# Reading a nanobody interface on an SCP2 domain

The starting design is a nanobody (VHH) that sits across helices and a neighbouring strand of its target, an SCP2 sterol-binding domain-containing protein from Bacilli.

Target sequence: MSAQEVLQKIVEKVNREPGEVQGMNVIYQFELSNQETHQVRLHHDQAAYTEGSPEKADCTLICSQENFIKLVEGKLNPTTAMMTGKLKIKGNLSLAVKLQSILKAYQ

Starting design: QLQLVESGGGLVQAGGSLRLSCTASGSADIMGWFRQGPGKEREFVAVIDGLLGRIYYVDSVKGRFTISRDNAKNTLYLQMNSLKSEDTAVYYCAALATPDGISKTYWGKGTRVTVSS

Backbone model:
């Protein structure tokens, strides 16, 4: 399953049951290996996927495709990944920590 | 360069308690505790977002450990209750900051906790 397909599935789950993202107005960006870039916007208790980087992100996550899949599958803890350098963050660090609870809720 | 100094480790009987401290040479947005048991990889224990107060724990310590922070003293704490032999490890303080716009992790040298039966 590609990173785009994974993110689109998460967006669908959020839109069905937005509770964990309520009140958020943020753009997450994912910069993966092979120069893939993806955005997920959280706005008005909804999520939207966009390919590339059309908007300025509040939190950019930089990691390999392999580590991204492990993060989403719950096989790699986001805080551990940040602290060991498997996941680099540009922008708001608190949003990266919040992503831990979001991923756990929508696995 | 941010420096972190842990203290409070020691020998304790199972079921007992310890309080770890970590003093930072400056402020950091995200701080946490990791541990490395004998023959194991370093694992996440707890993290606190100092700006928003959000706290996350590894499942194995939920209900037994409490992370907290005193911003005035630049000090991070870990209250460890109901200790088990499996909690035996070197405990490392960690901090995450973005000194050049990209995240960087700073580590303490660790403090040893030994839980005896």
């Amino acid at each position: 399953m590609s990173a785009q397909e994974v993110l689109q599935k998460i967006v669908e789950k959020v839109n069905r049951e937005p509770g964990e993202v309520q009140g958020m107005n943020v753009i997450y960006q994912f910069e993966l290996s092979n120069q893939e870039t993806h955005q997920v916007r959280l706005h008005h208790d909804q999520a939207a996927y966009t390919e590339g980087s059309p908007e300025k992100a509040d939190c950019t996550l930089i990691c390999s495709q392999e580590n991204f899949i492990k993060l989403v599958e719950g096989k790699l803890n986001p805080t551990t990944a940040m602290m060991t350098g498997k996941l680099k963050i540009k922008g708001n660090l608190s949003l990266a920590v919040k992503l831990q609870s979001i991923l756990k809720a929508y696995q | 360069q941010l420096q972190l100094v842990e203290s409070g480790g020691g020998l304790v009987q199972a079921g007992g308690s310890l309080r770890l401290s970590c003093t930072a040479s400056g402020s950091a947005d995200i701080m946490g505790w990791f541990r490395q048991g004998p023959g194991k990889e370093r694992e996440f224990v707890a993290v606190i977002d100092g700006l928003l107060g959000r706290i996350y724990y590894v499942d194995s310590v939920k209900g037994r450990f409490t992370i907290s922070r005193d911003n005035a003293k630049n000090t991070l704490y870990l209250q460890m209750n109901s200790l088990k032999s499996e909690d035996t490890a070197v405990y490392y303080c960690a901090a995450l900051a973005t000194p050049d716009g990209i995240s960087k992790t700073y580590w303490g040298k660790g403090t040893r906790v030994t839980v005896s039966s």

Residues are numbered sequentially along each chain, not by an antibody scheme. All structures and binding outcomes here come from computation rather than measurement.

The binder's Phe34, Phe44, Val47, Leu96 and Thr105 gather around the target helix bearing Thr79, Thr80, Met82 and Met83. Binder Ile30 rests on target Leu93 and Val97, while binder Ile102 and Ser103 lie along the target strand from Lys88 to Lys90. Binder Asp59 forms a salt bridge with target Lys104.

Each variant makes one change to the parent sequence, meaning the best design so far, and is compared with it. A change is carried forward only if it improves the prediction.

## Beside target Leu93 and Val97

Is Ile30Arg positive, negative or null for affinity? Negative, the model predicts. Binder Ile30 offers a hydrophobic surface to target Leu93 and Val97, whereas arginine only brushes the surrounding residues. Binder Asp29 picks up a contact with target Leu93, but other contacts go, including binder Thr105's hydrogen bond to the backbone of target Met82. A long, charged side chain seems ill suited to this largely nonpolar patch.

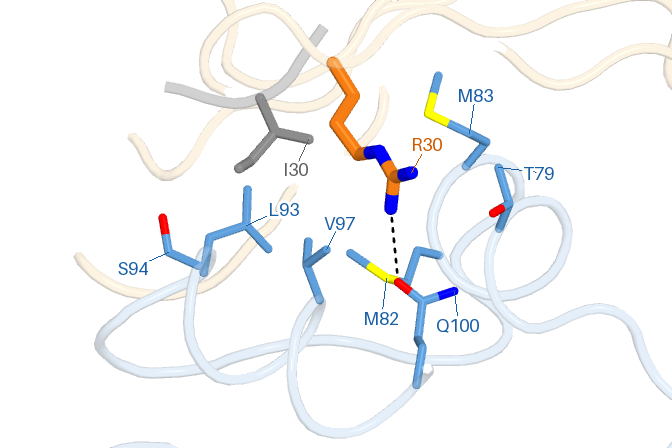
Ile30Arg, with the old side chain in gray, the new one in orange, and target residues including Thr79, Met83, Leu93 and Val97 in blue. Each close-up shows one of several predicted models, with close polar atoms joined by dashes; the text goes by what most predictions agree on, which may be fewer bonds.

## Along the target strand and the nearby methionines

How does Ser103Phe alter the way the binder recognises the target? Predicted recognition worsens sharply. Binder Ser103 packs against target Ile89 and hydrogen-bonds to its backbone through both its own backbone and its hydroxyl. Phenylalanine removes that hydroxyl and adds a large ring. The model cannot place this variant reliably, so any explanation rests on what serine does in the parent sequence.

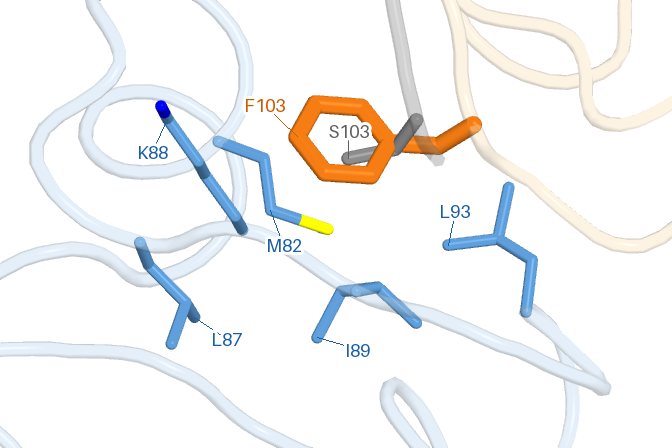
Ser103Phe beside target Met82, Leu87, Lys88, Ile89 and Leu93.

True or false: the Ser103Leu variant binds less tightly than the parent sequence? True; it is predicted to bind far less tightly. Again, no dependable arrangement of the complex emerges. Leucine is smaller than phenylalanine but just as unable to replace serine's side-chain hydrogen bond to target Ile89, which suggests a shared cause.

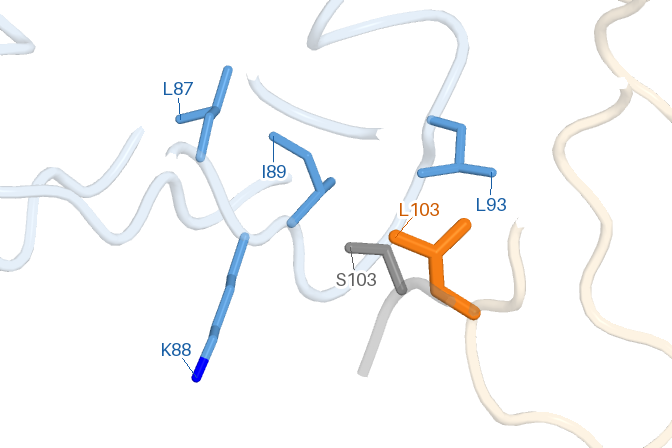
Ser103Leu with target Leu87, Lys88, Ile89 and Leu93.

Would the Thr105Phe variant be preferred over the parent sequence for engaging the target? No, the parent is expected to bind better. Binder Thr105 hydrogen-bonds to the backbone of target Met82 and Met83. Phenylalanine lies against both methionines but cannot supply those bonds. Contacts elsewhere are both gained and lost, and the likely lesson is that added packing does not repay the missing hydroxyl.

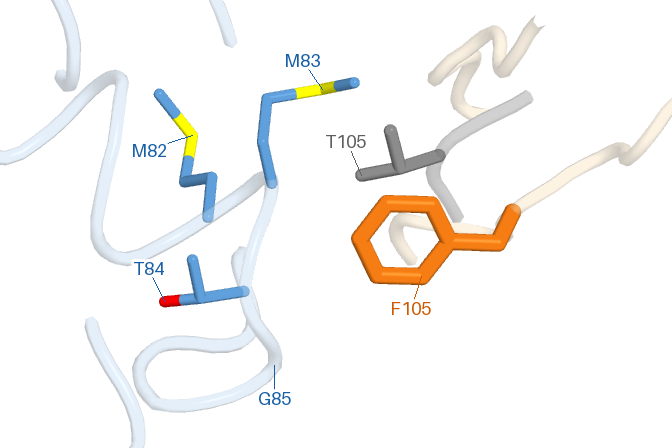
Thr105Phe beside target Met82, Met83, Thr84 and Gly85.

Would you expect Ser103Thr to destabilise the complex? No, the complex is predicted to be stabilised, and this variant becomes the parent sequence. Threonine keeps serine's hydrogen bonds and packing with target Ile89, although binder Thr98 loses touch with target Leu93. The contacts alone do not explain the gain. Threonine's branched side chain favors an extended backbone, so it may steady the pairing with the target strand.

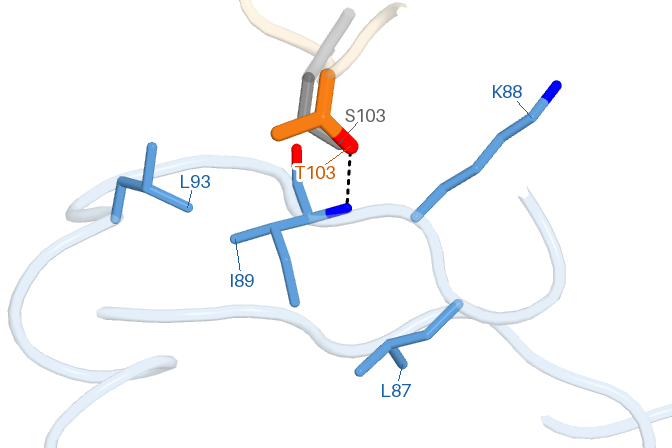
Ser103Thr alongside target Leu87, Lys88, Ile89 and Leu93.

## Around target Leu93

Which word fits the Thr98Met variant's binding, stronger or weaker? Stronger, by the prediction, so the change is carried forward. In the parent sequence, binder Thr98 has no lasting contact with the target. Methionine reaches target Lys90 and Leu93. Its long, flexible side chain plausibly bridges a gap that threonine cannot, meeting the leucine and the hydrocarbon stem of the lysine.

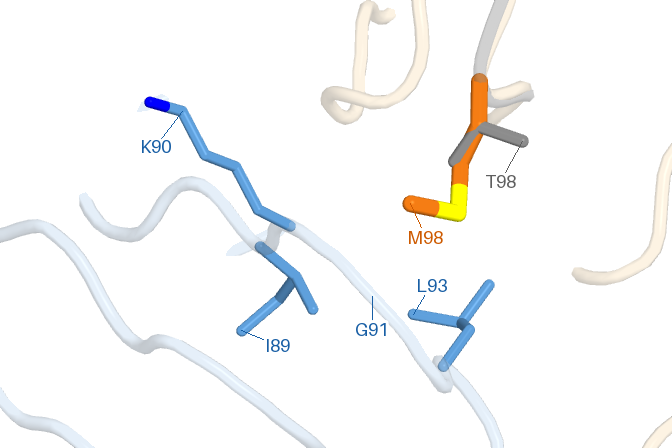
Thr98Met with target Ile89, Lys90, Gly91 and Leu93.

How would you rate Leu96Glu for affinity: positive, negative or null? Strongly negative, in the model. Binder Leu96 sits among target Met82, Met83 and Leu93. Glutamate still meets the methionines, but both it and binder Met98 are now out of contact with target Leu93. Placing a carboxylate among these greasy side chains probably strips it of water without offering a partner in return.

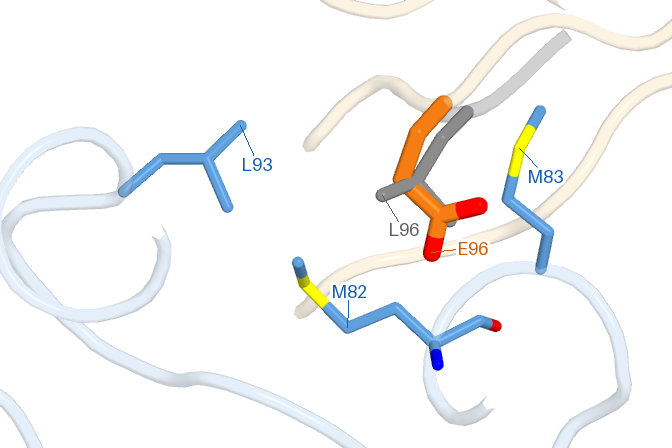
Leu96Glu among target Met82, Met83 and Leu93.

What does Asp29Tyr do to recognition of the target? Modelled recognition improves, and Tyr29 joins Met98 and Thr103 in the parent sequence. Aspartate only grazes target Leu93, while tyrosine packs against it, presumably because a broad ring suits leucine better than a small charged group does. Binder Ile30 and Asp49 also settle onto target Thr79, the latter with a hydrogen bond. Some other contacts lapse, so the gain may reflect this wider adjustment too.

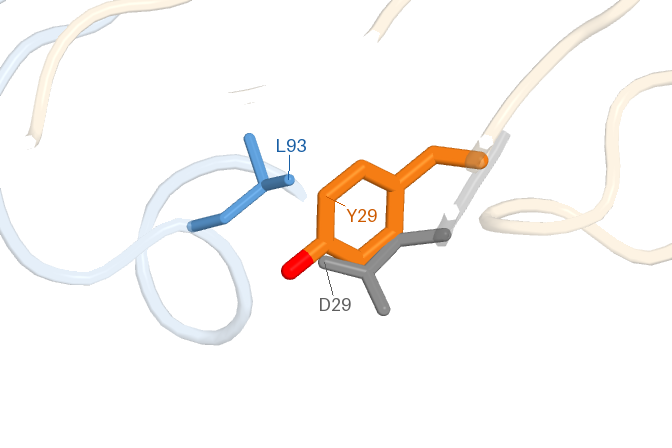
Asp29Tyr next to target Leu93.

## The framework over target Thr79

Is it true or false that the Val47Pro variant binds less tightly than the parent sequence? True, according to the prediction. Proline touches target Thr79 as valine does, but binder Phe44, Tyr56 and Met98 lose their respective contacts with target Thr80, Thr79 and Lys90. Proline restricts the backbone and lacks an amide hydrogen, so it may distort the strand that positions its neighbours.

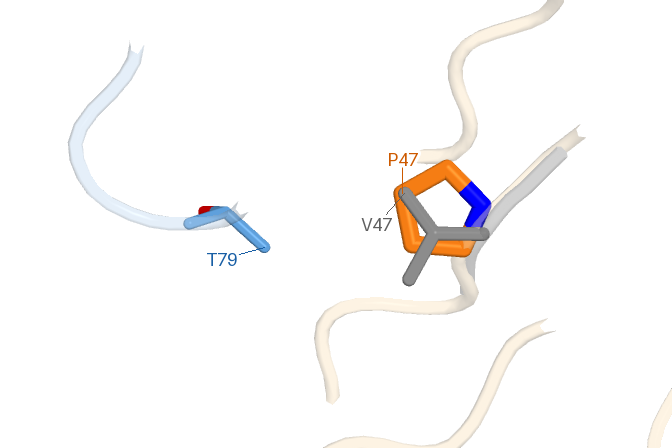
Val47Pro beside target Thr79.

## Backbone pairing at target Gly91 and Ile89

Would the Gly101Ala variant be a better choice than the parent sequence for engaging the target? No; neither is predicted to bind better, and glycine stays. Binder residue 101 makes a backbone-to-backbone hydrogen bond with target Gly91 in both. That bond needs no side chain, and the added methyl group appears to be tolerated without contributing.

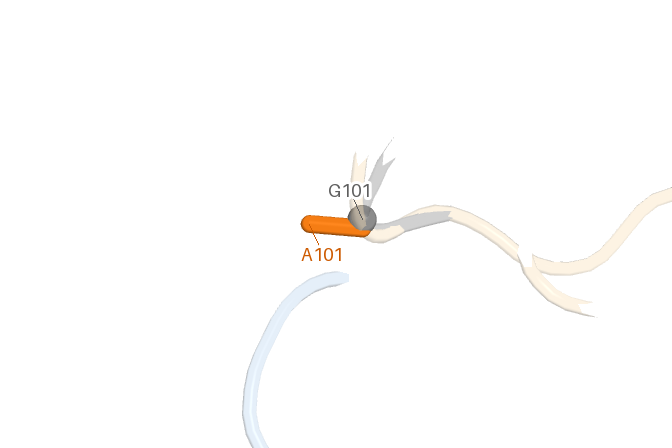
Gly101Ala, with no target residue near enough to be drawn.

Should Thr103Val be expected to destabilise the complex? Yes, and the computed loss is large. Binder Thr103 holds target Ile89 through hydrogen bonds and packing, but with valine the model finds no trustworthy placement. Valine has nearly threonine's shape, with a methyl in place of the hydroxyl. Bulk alone is therefore a poor explanation: what valine, leucine and phenylalanine all lack here is the hydroxyl.

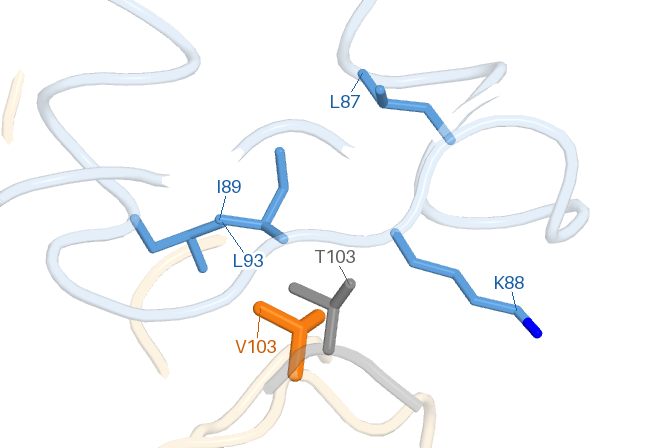
Thr103Val with target Leu87, Lys88, Ile89 and Leu93.

## Across the target helices

Is binding stronger or weaker with Tyr29Ala? Weaker, the model suggests. Binder Tyr29 leans on target Leu93, whereas alanine makes no consistent contact, and binder Asp49 lets go of target Thr79. Binder Leu96 gains packing against target Met83 and Leu93, apparently without making up the difference. Together with the aspartate comparison, this suggests that position 29 benefits from a side chain large enough to cover the leucine.

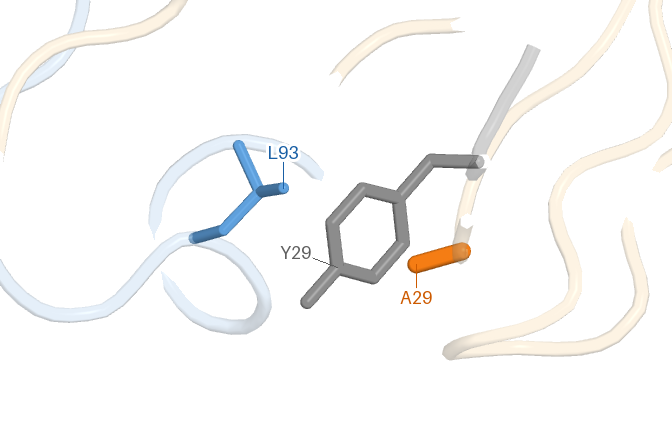
Tyr29Ala near target Leu93.

Does Gly32Gln count as positive, negative or null for affinity? Negative, as computed. Binder Gly32 scarcely reaches target Met83, and glutamine packs against it directly. However, binder Phe34 loses target Met83 and Thr84, and binder Phe44 loses target Thr80. Glycine may leave the room that lets the target helix settle against those rings, so a new contact can cost more than it brings.

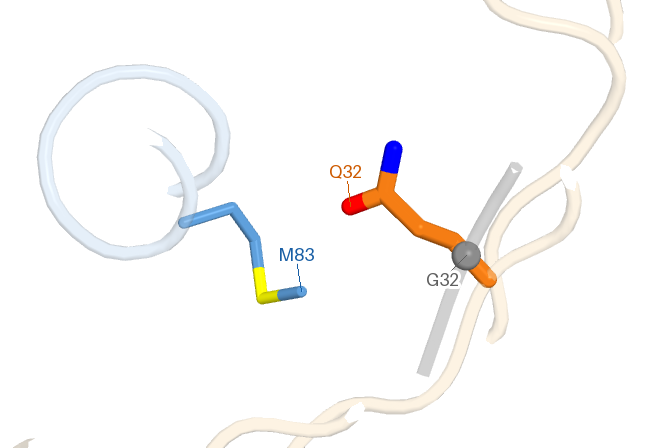
Gly32Gln beside target Met83.

How is recognition affected by Asp49Glu? It is predicted to worsen. Binder Asp49 both hydrogen-bonds to target Thr79 and packs against it, while glutamate only skims target Thr79 and Val97. The charge is the same, which points to geometry: the extra methylene probably carries the carboxylate past the spot where it can accept the bond.

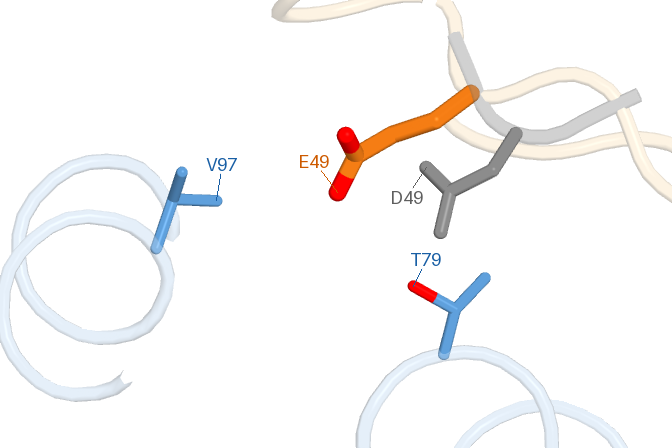
Asp49Glu with target Thr79 and Val97.

## The strand edge at target Ile89

True or false: the Thr103Ser variant holds the target less tightly than the parent sequence? True, its predicted binding is weaker. Serine preserves the hydrogen bonds and packing with target Ile89, though binder Asp49 loses its hold on target Thr79. The local contacts again fail to separate the two residues, but threonine's advantage persists with binder Tyr29 and Met98 present, consistent with a steadier backbone.

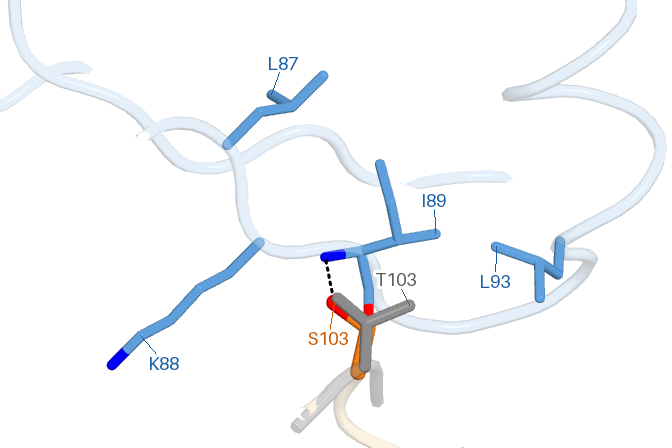
Thr103Ser alongside target Leu87, Lys88, Ile89 and Leu93.

## The surface surrounding target Thr79

Would you prefer the Asp49Leu variant to the parent sequence for engaging the target? No, the parent binds better in the model. Leucine gives up aspartate's hydrogen bond and packing with target Thr79 and meets target Val97 instead. Binder Ile30 also leaves target Thr79, and binder Leu51 leaves target Leu93. As with glutamate, losing the short polar link seems to matter, and a hydrophobic contact does not replace it.

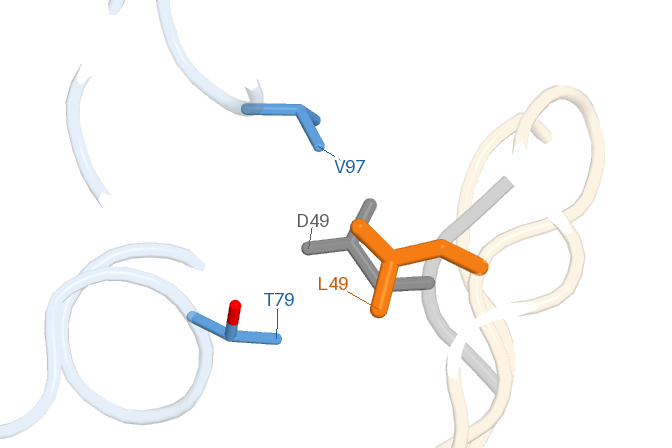
Asp49Leu near target Thr79 and Val97, with the old binder laid onto the new pose.

Would you expect Val47Phe to make the complex less stable? Yes, the prediction is a less stable complex. Phenylalanine keeps valine's contact with target Thr79 and adds target Met83, yet binder Phe44 comes away from target Thr80 and binder Tyr56 from target Thr79. Proline at this position loses those same contacts, suggesting that valine's compact shape lets its neighbours sit well.

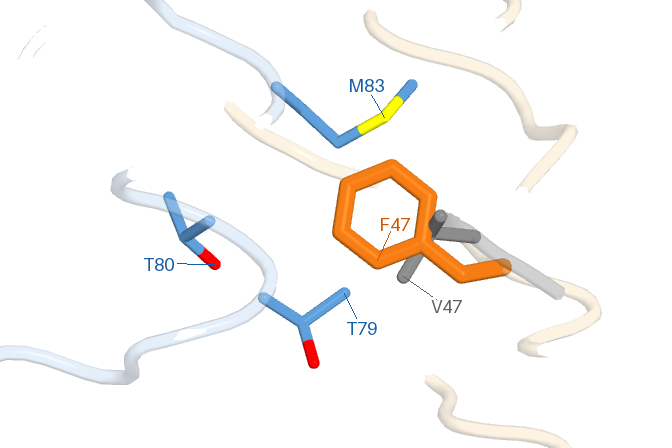
Val47Phe beside target Thr79, Thr80 and Met83.

Stronger or weaker: which describes the Arg54Phe variant's binding? Weaker, as modelled. Binder Arg54 lies near target Lys104, so removing its positive charge might look helpful. But phenylalanine makes only glancing contact with target Thr79, and binder Asp49 and Tyr56 both lose their contacts with that residue. Those losses may outweigh any relief from repulsion.

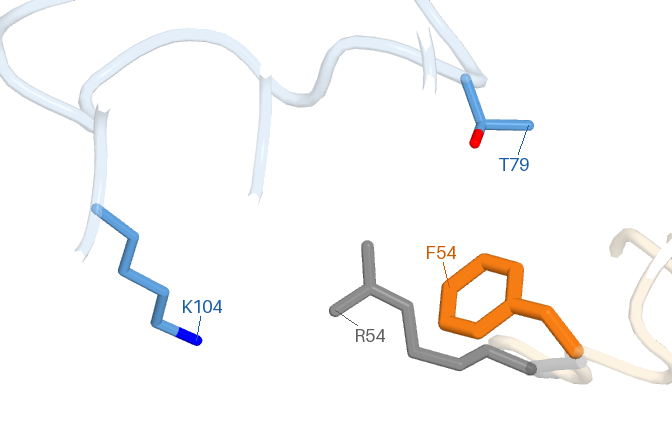
Arg54Phe with target Thr79 and Lys104.

Would you call Tyr56Leu positive, negative or null for affinity? Most likely null, by the prediction, and the parent sequence keeps its tyrosine. Either side chain packs against target Thr79. This contact appears to need some nonpolar surface, with no particular demand for a ring or a hydroxyl.

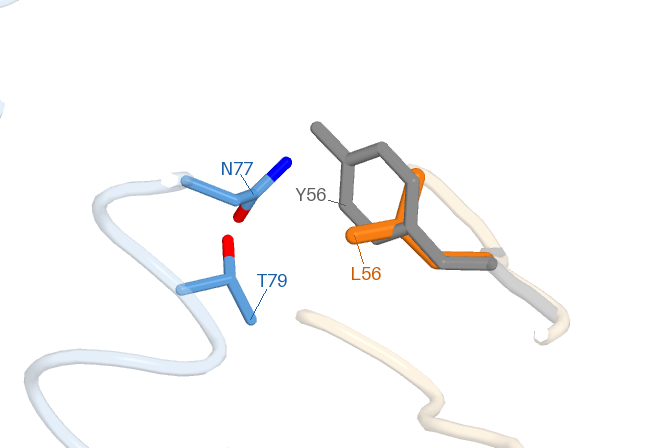
Tyr56Leu beside target Asn77 and Thr79.

## The interface as a whole

The best design overall combines Asp29Tyr, Thr98Met and Ser103Thr. It is predicted to bind far better than the starting design, and its interface is modelled with confidence.

Final design: QLQLVESGGGLVQAGGSLRLSCTASGSAYIMGWFRQGPGKEREFVAVIDGLLGRIYYVDSVKGRFTISRDNAKNTLYLQMNSLKSEDTAVYYCAALAMPDGITKTYWGKGTRVTVSS

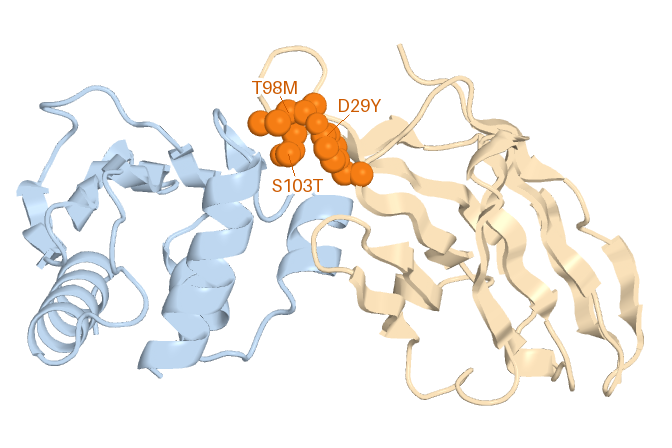
The whole final complex, with the target in pale blue, the binder in pale orange, and the side chains that differ from the start as orange spheres.

The predictions favor a binder that hydrogen-bonds to the target's exposed backbone and covers the hydrophobic side chains nearby. Binder position 103 wants a small hydroxyl-bearing residue facing target Ile89, with threonine ahead of serine. Binder Thr105 plays a similar part at target Met82 and Met83, while either glycine or alanine at 101 pairs with target Gly91.

Around target Leu93, the model favors side chains with reach, such as binder Tyr29 and Met98. Binder Ile30 and Leu96 supply nonpolar surface against the target's methionine-bearing helix. Close to target Thr79, fit seems to count for more than size: the binder does best with a compact Val47, a short, hydrogen-bonding Asp49 and either tyrosine or leucine at 56. Binder Gly32 appears to leave room for its own Phe34 and Phe44 to meet that helix.

The predictions argue most strongly against losing the hydroxyl at binder position 103 or putting a carboxylate at 96. They also discourage arginine at 30, a small residue at 29, glutamine at 32, proline at 47, glutamate or leucine at 49, and phenylalanine at 47, 54 or 105.